User: The target is ribosome-binding factor A from Chloroflexota.

Target sequence: MTIKAERVAELILNHLSQIFLMEARDPRLQGLTITDVQLDRELEHAQIYVNALGEDDRADDVIEALEHAQGYLRSELASRLRLRRMPLLHFHWDFSLARAMQMEELLDSIKENESLGSAGSDKQVDQGGKDEELHD

Starting minibinder: ESEAARRLAEFYRRLAGEDVAIVVVRDEDGVWYAELRMAGSEPEGRPLLAFVEYDPALGPDDAELYPPIISDEDAARLRDLAVEAIEEAIQ

A model of the two together, with the target as the first chain:
């Protein structure tokens, strides 16, 4: 991501966060945090990552609500930033906390098996992060 | 802090009512940015309020302010001050 795209993404994050705090018309959108905004080099598409701390069960409902509100949110954001061309907004749930907790549980189970002196069952596949790694 | 950066921050305060710190950075393509970030107590970083993009290879007339502001005269003034701040940092 270019520095220009990073700076525009930062503006988007700040202003969209304000919109979420002030626009509580859909209860499914309450308590959201924007965790990241990724903007392509051409400033045409914004990938917006959201979470509601400890509420990963809400992911499908929240994303559906955000997708239904996409046009409204894009219009509100455009009026605040006054960009010549407003990027399209694509919403994603950020599972990174849940993924980190699963990794800690795996490490704890390895440590427990090691202290018992038993050979633990190896998993052939770990949880992949968002890495480009292609093997198991 | 450069003299031009100080004038840029002062003009922005008069225009928008916000105290800002000016951060000048360059990307790997040689394009420069003057970032106007909220001054104050933020422990993790200062929220970005505005920035000016300037490519010295294209000249100061190509400099762009984000987000734009309503007044063309004030926008041109901000761009000019930001270009001056960047030029002082290049030196």
């Amino acid at each position: 991501m270019t520095i220009k795209a990073e700076r525009v993404a930062e503006l988007i994050l700040n202003h969209l966060s304000q919109i979420f705090l002030m626009e509580a018309r859909d209860p499914r959108l309450q308590g959201l945090t924007i965790t990241d905004v990724q903007l392509d080099r051409e400033l045409e598409h914004a990938q917006i990552y959201v979470n509601a701390l400890g509420e990963d069960d809400r992911a499908d409902d929240v994303i559906e609500a955000l997708e239904h509100a996409q046009g409204y949110l894009r219009s509100e954001l455009a009026s605040r930033l006054r960009l010549r061309r407003m990027p399209l907004l694509h919403f994603h749930w950020d599972f990174s906390l849940a993924r980190a907790m699963q990794m800690e549980e795996l490490l704890d189970s390895i440590k427990e098996n090691e202290s018992l002196g038993s050979a633990g069952s190896d998993k052939q596949v770990d949880q992949g992060g968002k890495d480009e790694e292609l093997h198991d | 802090e450069s003299e031009a950066a100080r004038r840029l921050a002062e003009f922005y305060r008069r225009l928008a009512g916000e105290d800002v710190a000016i951060v000048v950075v360059r990307d790997e393509d040689g394009v420069w940015y003057a970032e106007l970030r909220m001054a104050g107590s933020e422990p993790e970083g200062r929220p970005l309020l505005a920035f000016v993009e300037y490519d010295p290879a294209l000249g100061p007339d190509d400099a762009e302010l984000y987000p734009p502001i309503i007044s063309d005269e004030d926008a041109a003034r901000l761009r000019d001050l930001a270009v001056e701040a960047i030029e002082e940092a290049i030196q």

All structures and effects on binding here are computed estimates, not measurements.

With the starting binder as the template, is a design with Leu48→Tyr and Ile70→Tyr expected to keep, gain or lose binding?

Reply: It is predicted to lose a great deal. Binder Leu48 lies against target Arg7, Glu10 and Leu11, with a backbone hydrogen bond to Asn14, while binder Ile70 only grazes target Arg82. Tyrosine may be too bulky at 48, but the design cannot be placed reliably, so its new contacts are unknown.

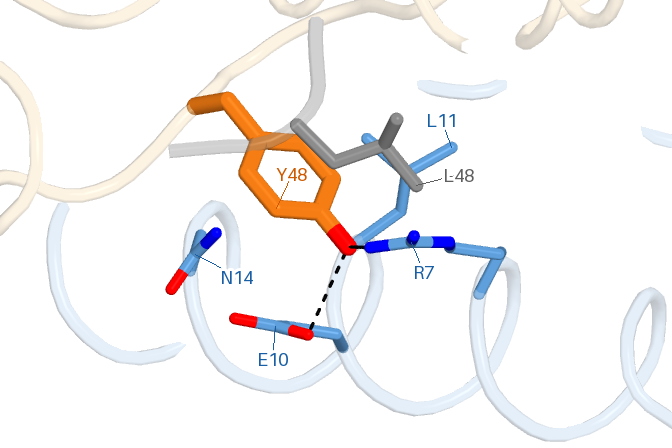
Leu48→Tyr beside target Arg7, Glu10, Leu11 and Asn14, with the old side chain gray, the new one orange and target residues blue. Dashes in these pictures mark polar contacts in a single prediction; the text goes by what most predictions agree on, which may be fewer bonds.

User: Do Met38→Pro and Leu48→Phe weaken binding?

Reply: Yes, predicted binding drops, with no dependable placement. Binder Met38 has no stable target contact, but proline could disturb its strand. Phenylalanine keeps position 48 hydrophobic, though a flat ring may fit less well than branched leucine.

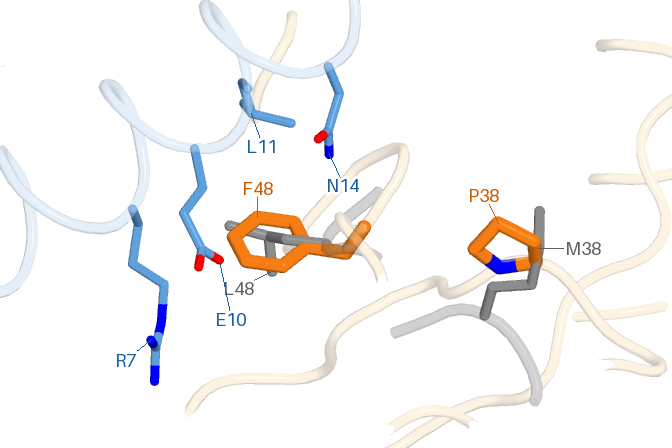
Leu48→Phe and Met38→Pro, with target Arg7, Glu10, Leu11 and Asn14.

User: Do Glu35→His and Pro47→Thr make this a weaker binder?

Reply: Yes, weaker in the prediction, and its position is uncertain. Binder Glu35 forms a salt bridge with target Arg7, which a mostly neutral histidine would probably lose. Binder Pro47 only brushes target Asn14, but may shape its own loop.

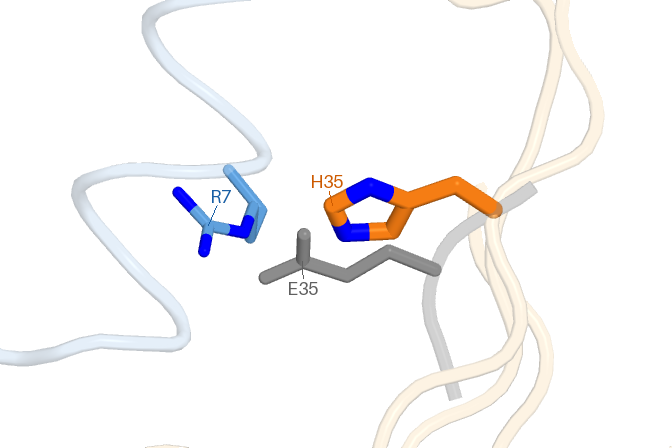
Glu35→His beside target Arg7.

User: Do Asp27→Trp and Ile69→Gly disrupt association with the target?

Reply: Yes, modelled association suffers, and no clear arrangement emerges. Binder Asp27 rests against target Ile3, where tryptophan may fit poorly. Binder Ile69 makes no lasting contact, though glycine could loosen its loop.

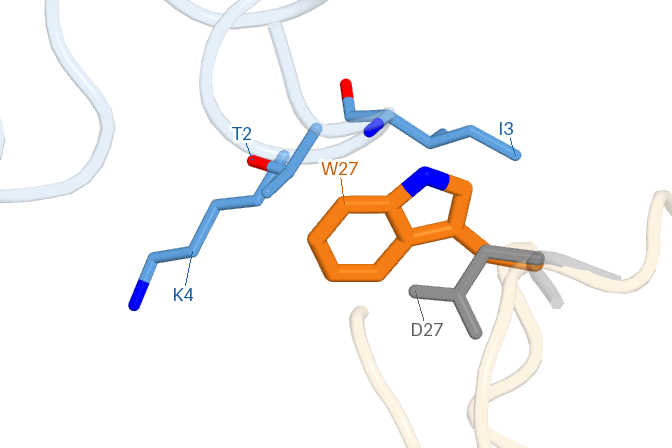
Asp27→Trp overlaid on the template's pose, near target Thr2, Ile3 and Lys4.

User: Rank Leu49→Tyr with Ala50→Arg against the template: which binds more strongly?

Reply: The template, by a wide predicted margin. Both original residues only skim target Leu11, and the design has no reliable placement, so the contacts leave this loss unexplained.

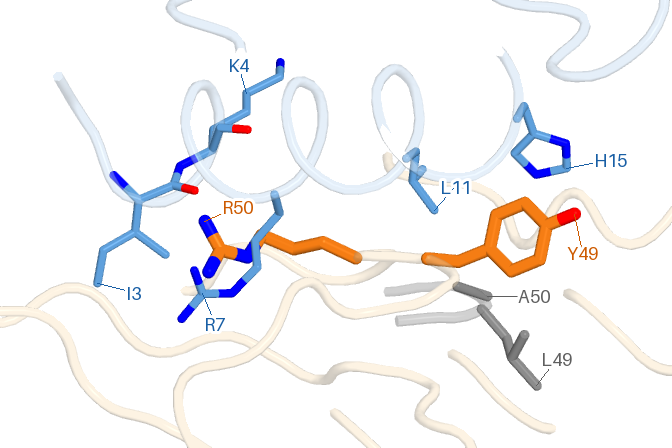
Leu49→Tyr and Ala50→Arg overlaid on the template's pose, near target Ile3, Lys4, Arg7, Leu11 and His15.

User: If we swap in Pro47→Ser and Phe51→Trp, does the binder hold on any differently?

Reply: Yes, it is expected to lose much of its hold. Binder Phe51 nestles against target Arg7, Val8 and Leu11, a largely nonpolar patch of helix. Tryptophan may overfill it, and serine may relax the binder's loop, but the new geometry is unresolved.

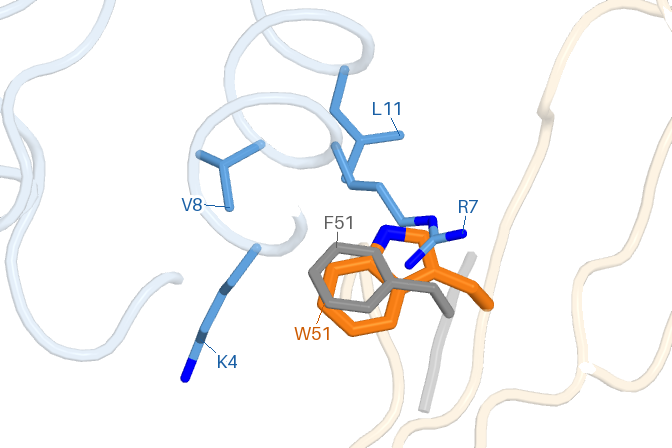
Phe51→Trp beside target Lys4, Arg7, Val8 and Leu11.

User: Should Tyr33→Arg with Leu48→Gly keep, gain or lose binding?

Reply: A large loss is predicted, with no trustworthy placement. Binder Tyr33 covers target Ile3 and Lys4, so arginine would bring positive charge near a lysine. Glycine at 48 removes the side chain that meets target Arg7, Glu10 and Leu11. Either could be costly.

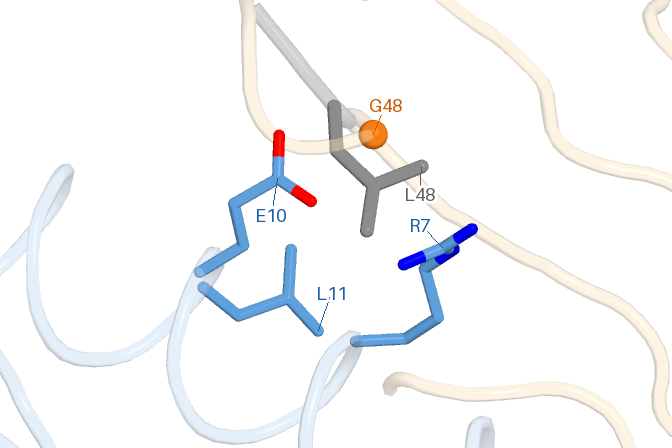
Leu48→Gly overlaid on the template's pose, near target Arg7, Glu10 and Leu11.

User: Do Asp27→Ala and Glu35→Trp weaken binding?

Reply: Yes, computed binding falls sharply, leaving the complex ill defined. Tryptophan cannot replace the salt bridge to target Arg7, and alanine offers target Ile3 less surface. Their shares of the loss cannot be separated.

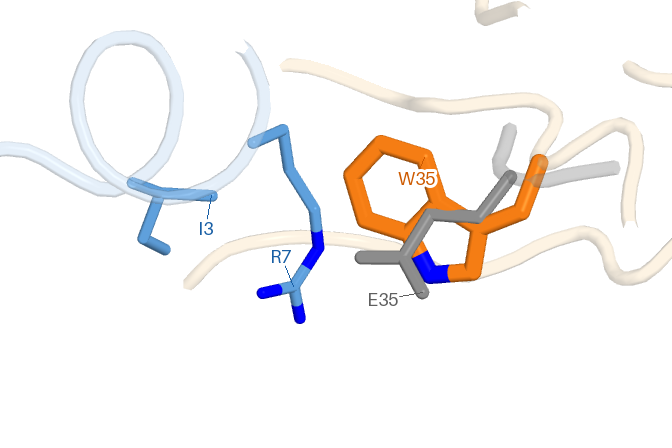
Glu35→Trp beside target Ile3 and Arg7.

User: Do Leu48→Gln and Phe51→Gln make the binder weaker?

Reply: Yes, it is predicted to be much weaker, with no settled position. Both original side chains contact target Leu11, and polar amides presumably cover that hydrophobic spot poorly.

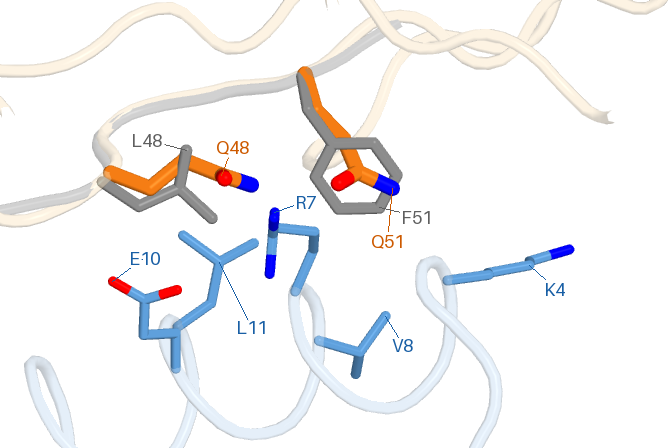
Leu48→Gln and Phe51→Gln overlaid on the template's pose, near target Lys4, Arg7, Val8, Glu10 and Leu11.

User: Do Glu53→Arg and Glu64→Pro disrupt association?

Reply: Yes, severely in the prediction. Binder Glu53 forms a salt bridge with target Lys4, which binder Glu64 touches lightly. Arginine would turn attraction into repulsion, and proline may distort its strand, though the new contacts are uncertain.

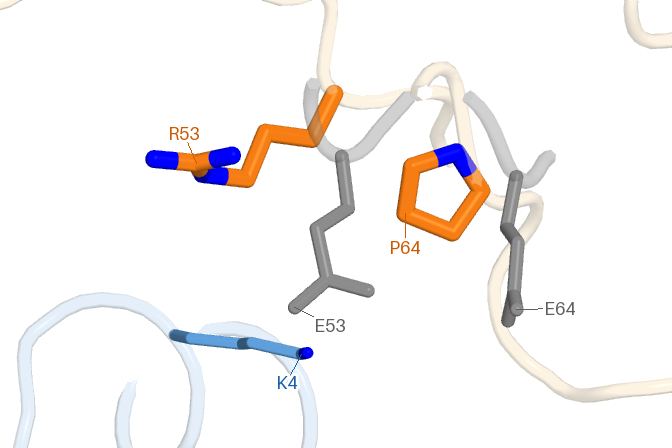
Glu53→Arg and Glu64→Pro beside target Lys4.

User: Which binds more strongly, the template or a design with Glu35→Asp and Phe51→Gln?

Reply: The template is predicted to be far stronger, and the design finds no convincing fit. Aspartate keeps the charge but may fall short of target Arg7, while glutamine gives up aromatic packing against target Val8 and Leu11.

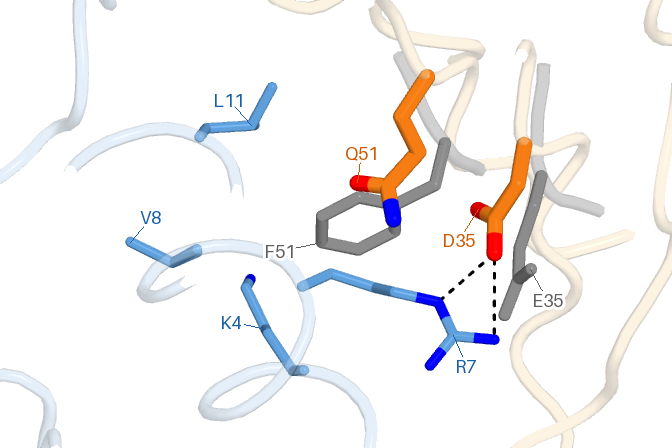
Glu35→Asp and Phe51→Gln beside target Lys4, Arg7, Val8 and Leu11.

User: With Glu35→Tyr and Phe51→Asp, does the binder hold on differently?

Reply: Yes, its modelled hold is far poorer and its placement unclear. Tyrosine removes the charge paired with target Arg7, and aspartate would put one against target Val8 and Leu11, where burying it is probably costly.

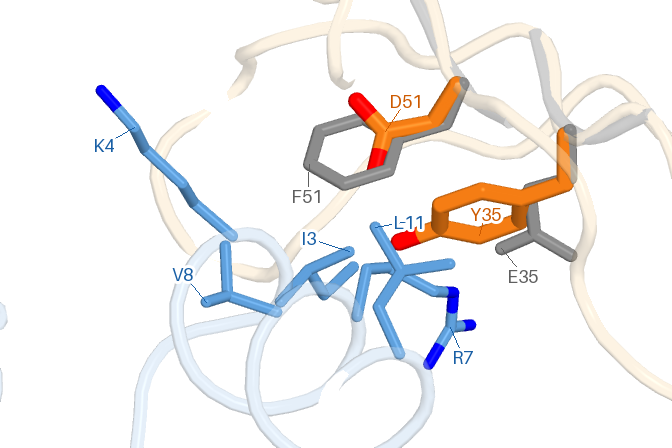
Glu35→Tyr and Phe51→Asp overlaid on the template's pose, near target Ile3, Lys4, Arg7, Val8 and Leu11.

User: Are Arg37→Tyr and Leu48→Glu expected to keep, gain or lose binding?

Reply: A heavy loss is expected. Binder Arg37 sits near the like charge of target Arg7 but forms a salt bridge with target Glu10. Tyrosine forfeits that bridge, and glutamate at 48 may repel the same target residue. No reliable structure confirms either explanation.

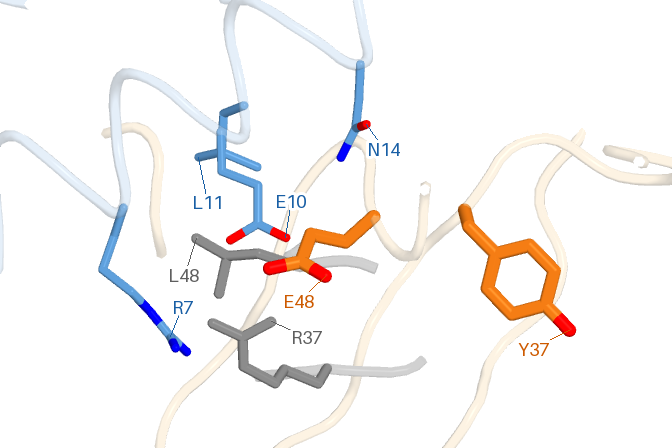
Arg37→Tyr and Leu48→Glu beside target Arg7, Glu10, Leu11 and Asn14.

User: Do Arg26→Met and Glu35→Gln weaken binding?

Reply: Yes, predicted binding is much weaker, with no clear docking. Binder Arg26 hardly reaches target Ile3. Glutamine at 35 keeps glutamate's size without its charge, suggesting that the bridge to target Arg7 matters, although the edit at 26 may contribute.

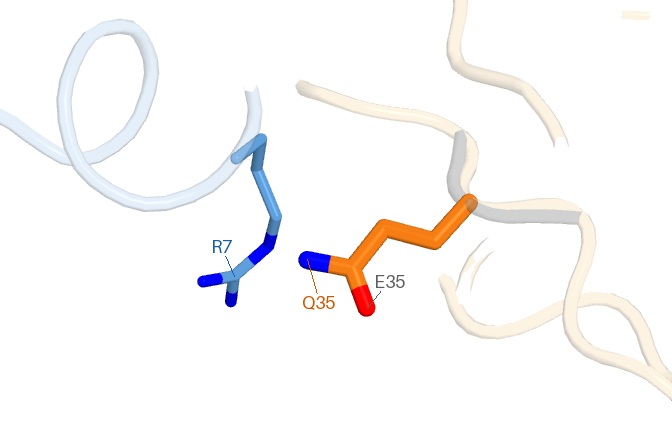
Glu35→Gln overlaid on the template's pose, near target Arg7.

User: Do Leu48→Tyr and Pro67→Gln make this a weaker binder?

Reply: Yes, far weaker as modelled, so the starting binder remains the template. Tyrosine may again crowd the helix around target Leu11, and glutamine replaces a proline that leans on target Leu81. Where the new side chains settle is unknown.

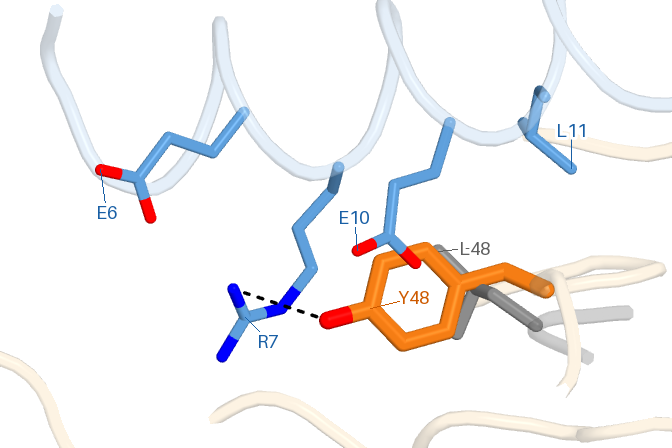
Leu48→Tyr beside target Glu6, Arg7, Glu10 and Leu11.

User: Do Asp62→Ala and Ile69→Val disrupt association?

Reply: No, predicted association improves, and both edits enter the template. Neither loop position contacts the target consistently before or after, so the contacts do not explain the gain.

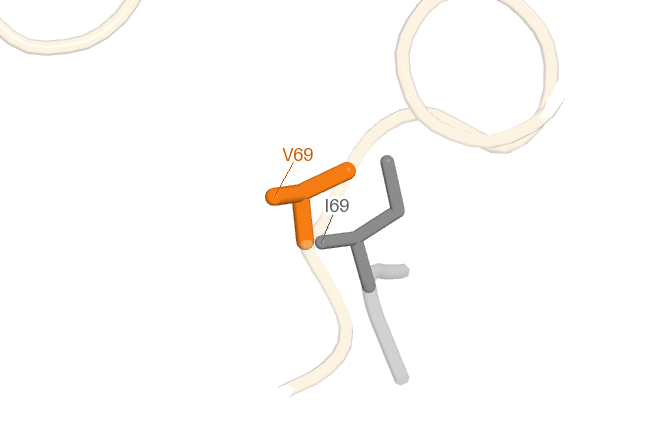
Ile69→Val, with no target residue close enough to draw.

User: Rank Leu15→Val with Pro67→Ala against this template: which binds more strongly?

Reply: The new design is predicted to be far stronger, and both edits are kept. In the template, binder Pro67 rests against target Leu11 and Leu81. Ala67 instead makes a backbone-to-backbone hydrogen bond with target Arg82. Binder Val69 gains a similar bond and packing with target Arg80, and binder Tyr66 now reaches target Val8.

Alanine has the backbone NH that proline lacks and allows more conformations, which plausibly lets the loop pair with the target's backbone. Binder position 15, in the first helix, has no stable target contact either way, but an indirect contribution is possible.

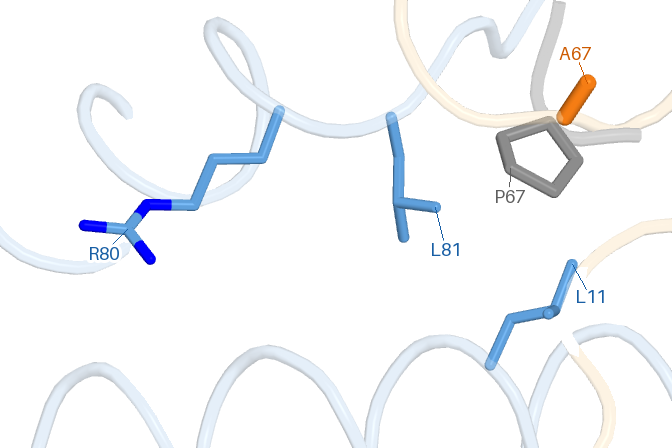
Pro67→Ala beside target Leu11, Arg80 and Leu81.

User: Which design is best overall, and what does this target want?

Reply: The best carries Leu15→Val, Asp62→Ala, Pro67→Ala and Ile69→Val. It is predicted to bind far better than the start, with a confidently modelled interface.

Final sequence: ESEAARRLAEFYRRVAGEDVAIVVVRDEDGVWYAELRMAGSEPEGRPLLAFVEYDPALGPDAAELYAPVISDEDAARLRDLAVEAIEEAIQ

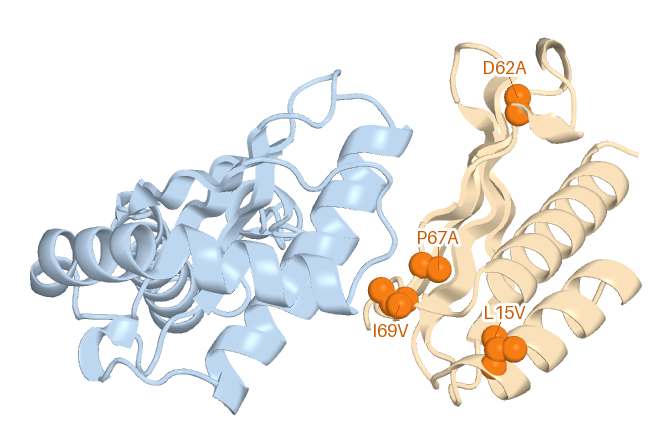
The final complex, with the target pale blue, the binder pale orange and side chains that differ from the start as orange spheres.

The predictions favor a hydrophobic center, with binder Leu48 and Phe51 over target Arg7 and Leu11. Beside it, binder Tyr33 covers target Ile3 and Lys4, and binder Tyr66 meets target Lys4, Val8 and Leu83. Complementary charges surround this center: binder Glu35 pairs with target Arg7, binder Glu53 with target Lys4, and binder Arg37 with target Glu10. In the final design, binder Glu64 also bridges to target Lys4 and Arg84, and binder Asp72 to target Arg82.

They also favor a binder loop, here with Ala67 and Val69, that can hydrogen-bond to the backbone of target Arg80 and Arg82. Since edits always come in pairs, single-position preferences remain inferences. With that caution, the predictions argue against aromatic, polar or glycine replacements at binder position 48, larger or polar residues at 51, shortening or neutralizing Glu35, removing the charge at 37 or reversing it at 53, and proline in the strands.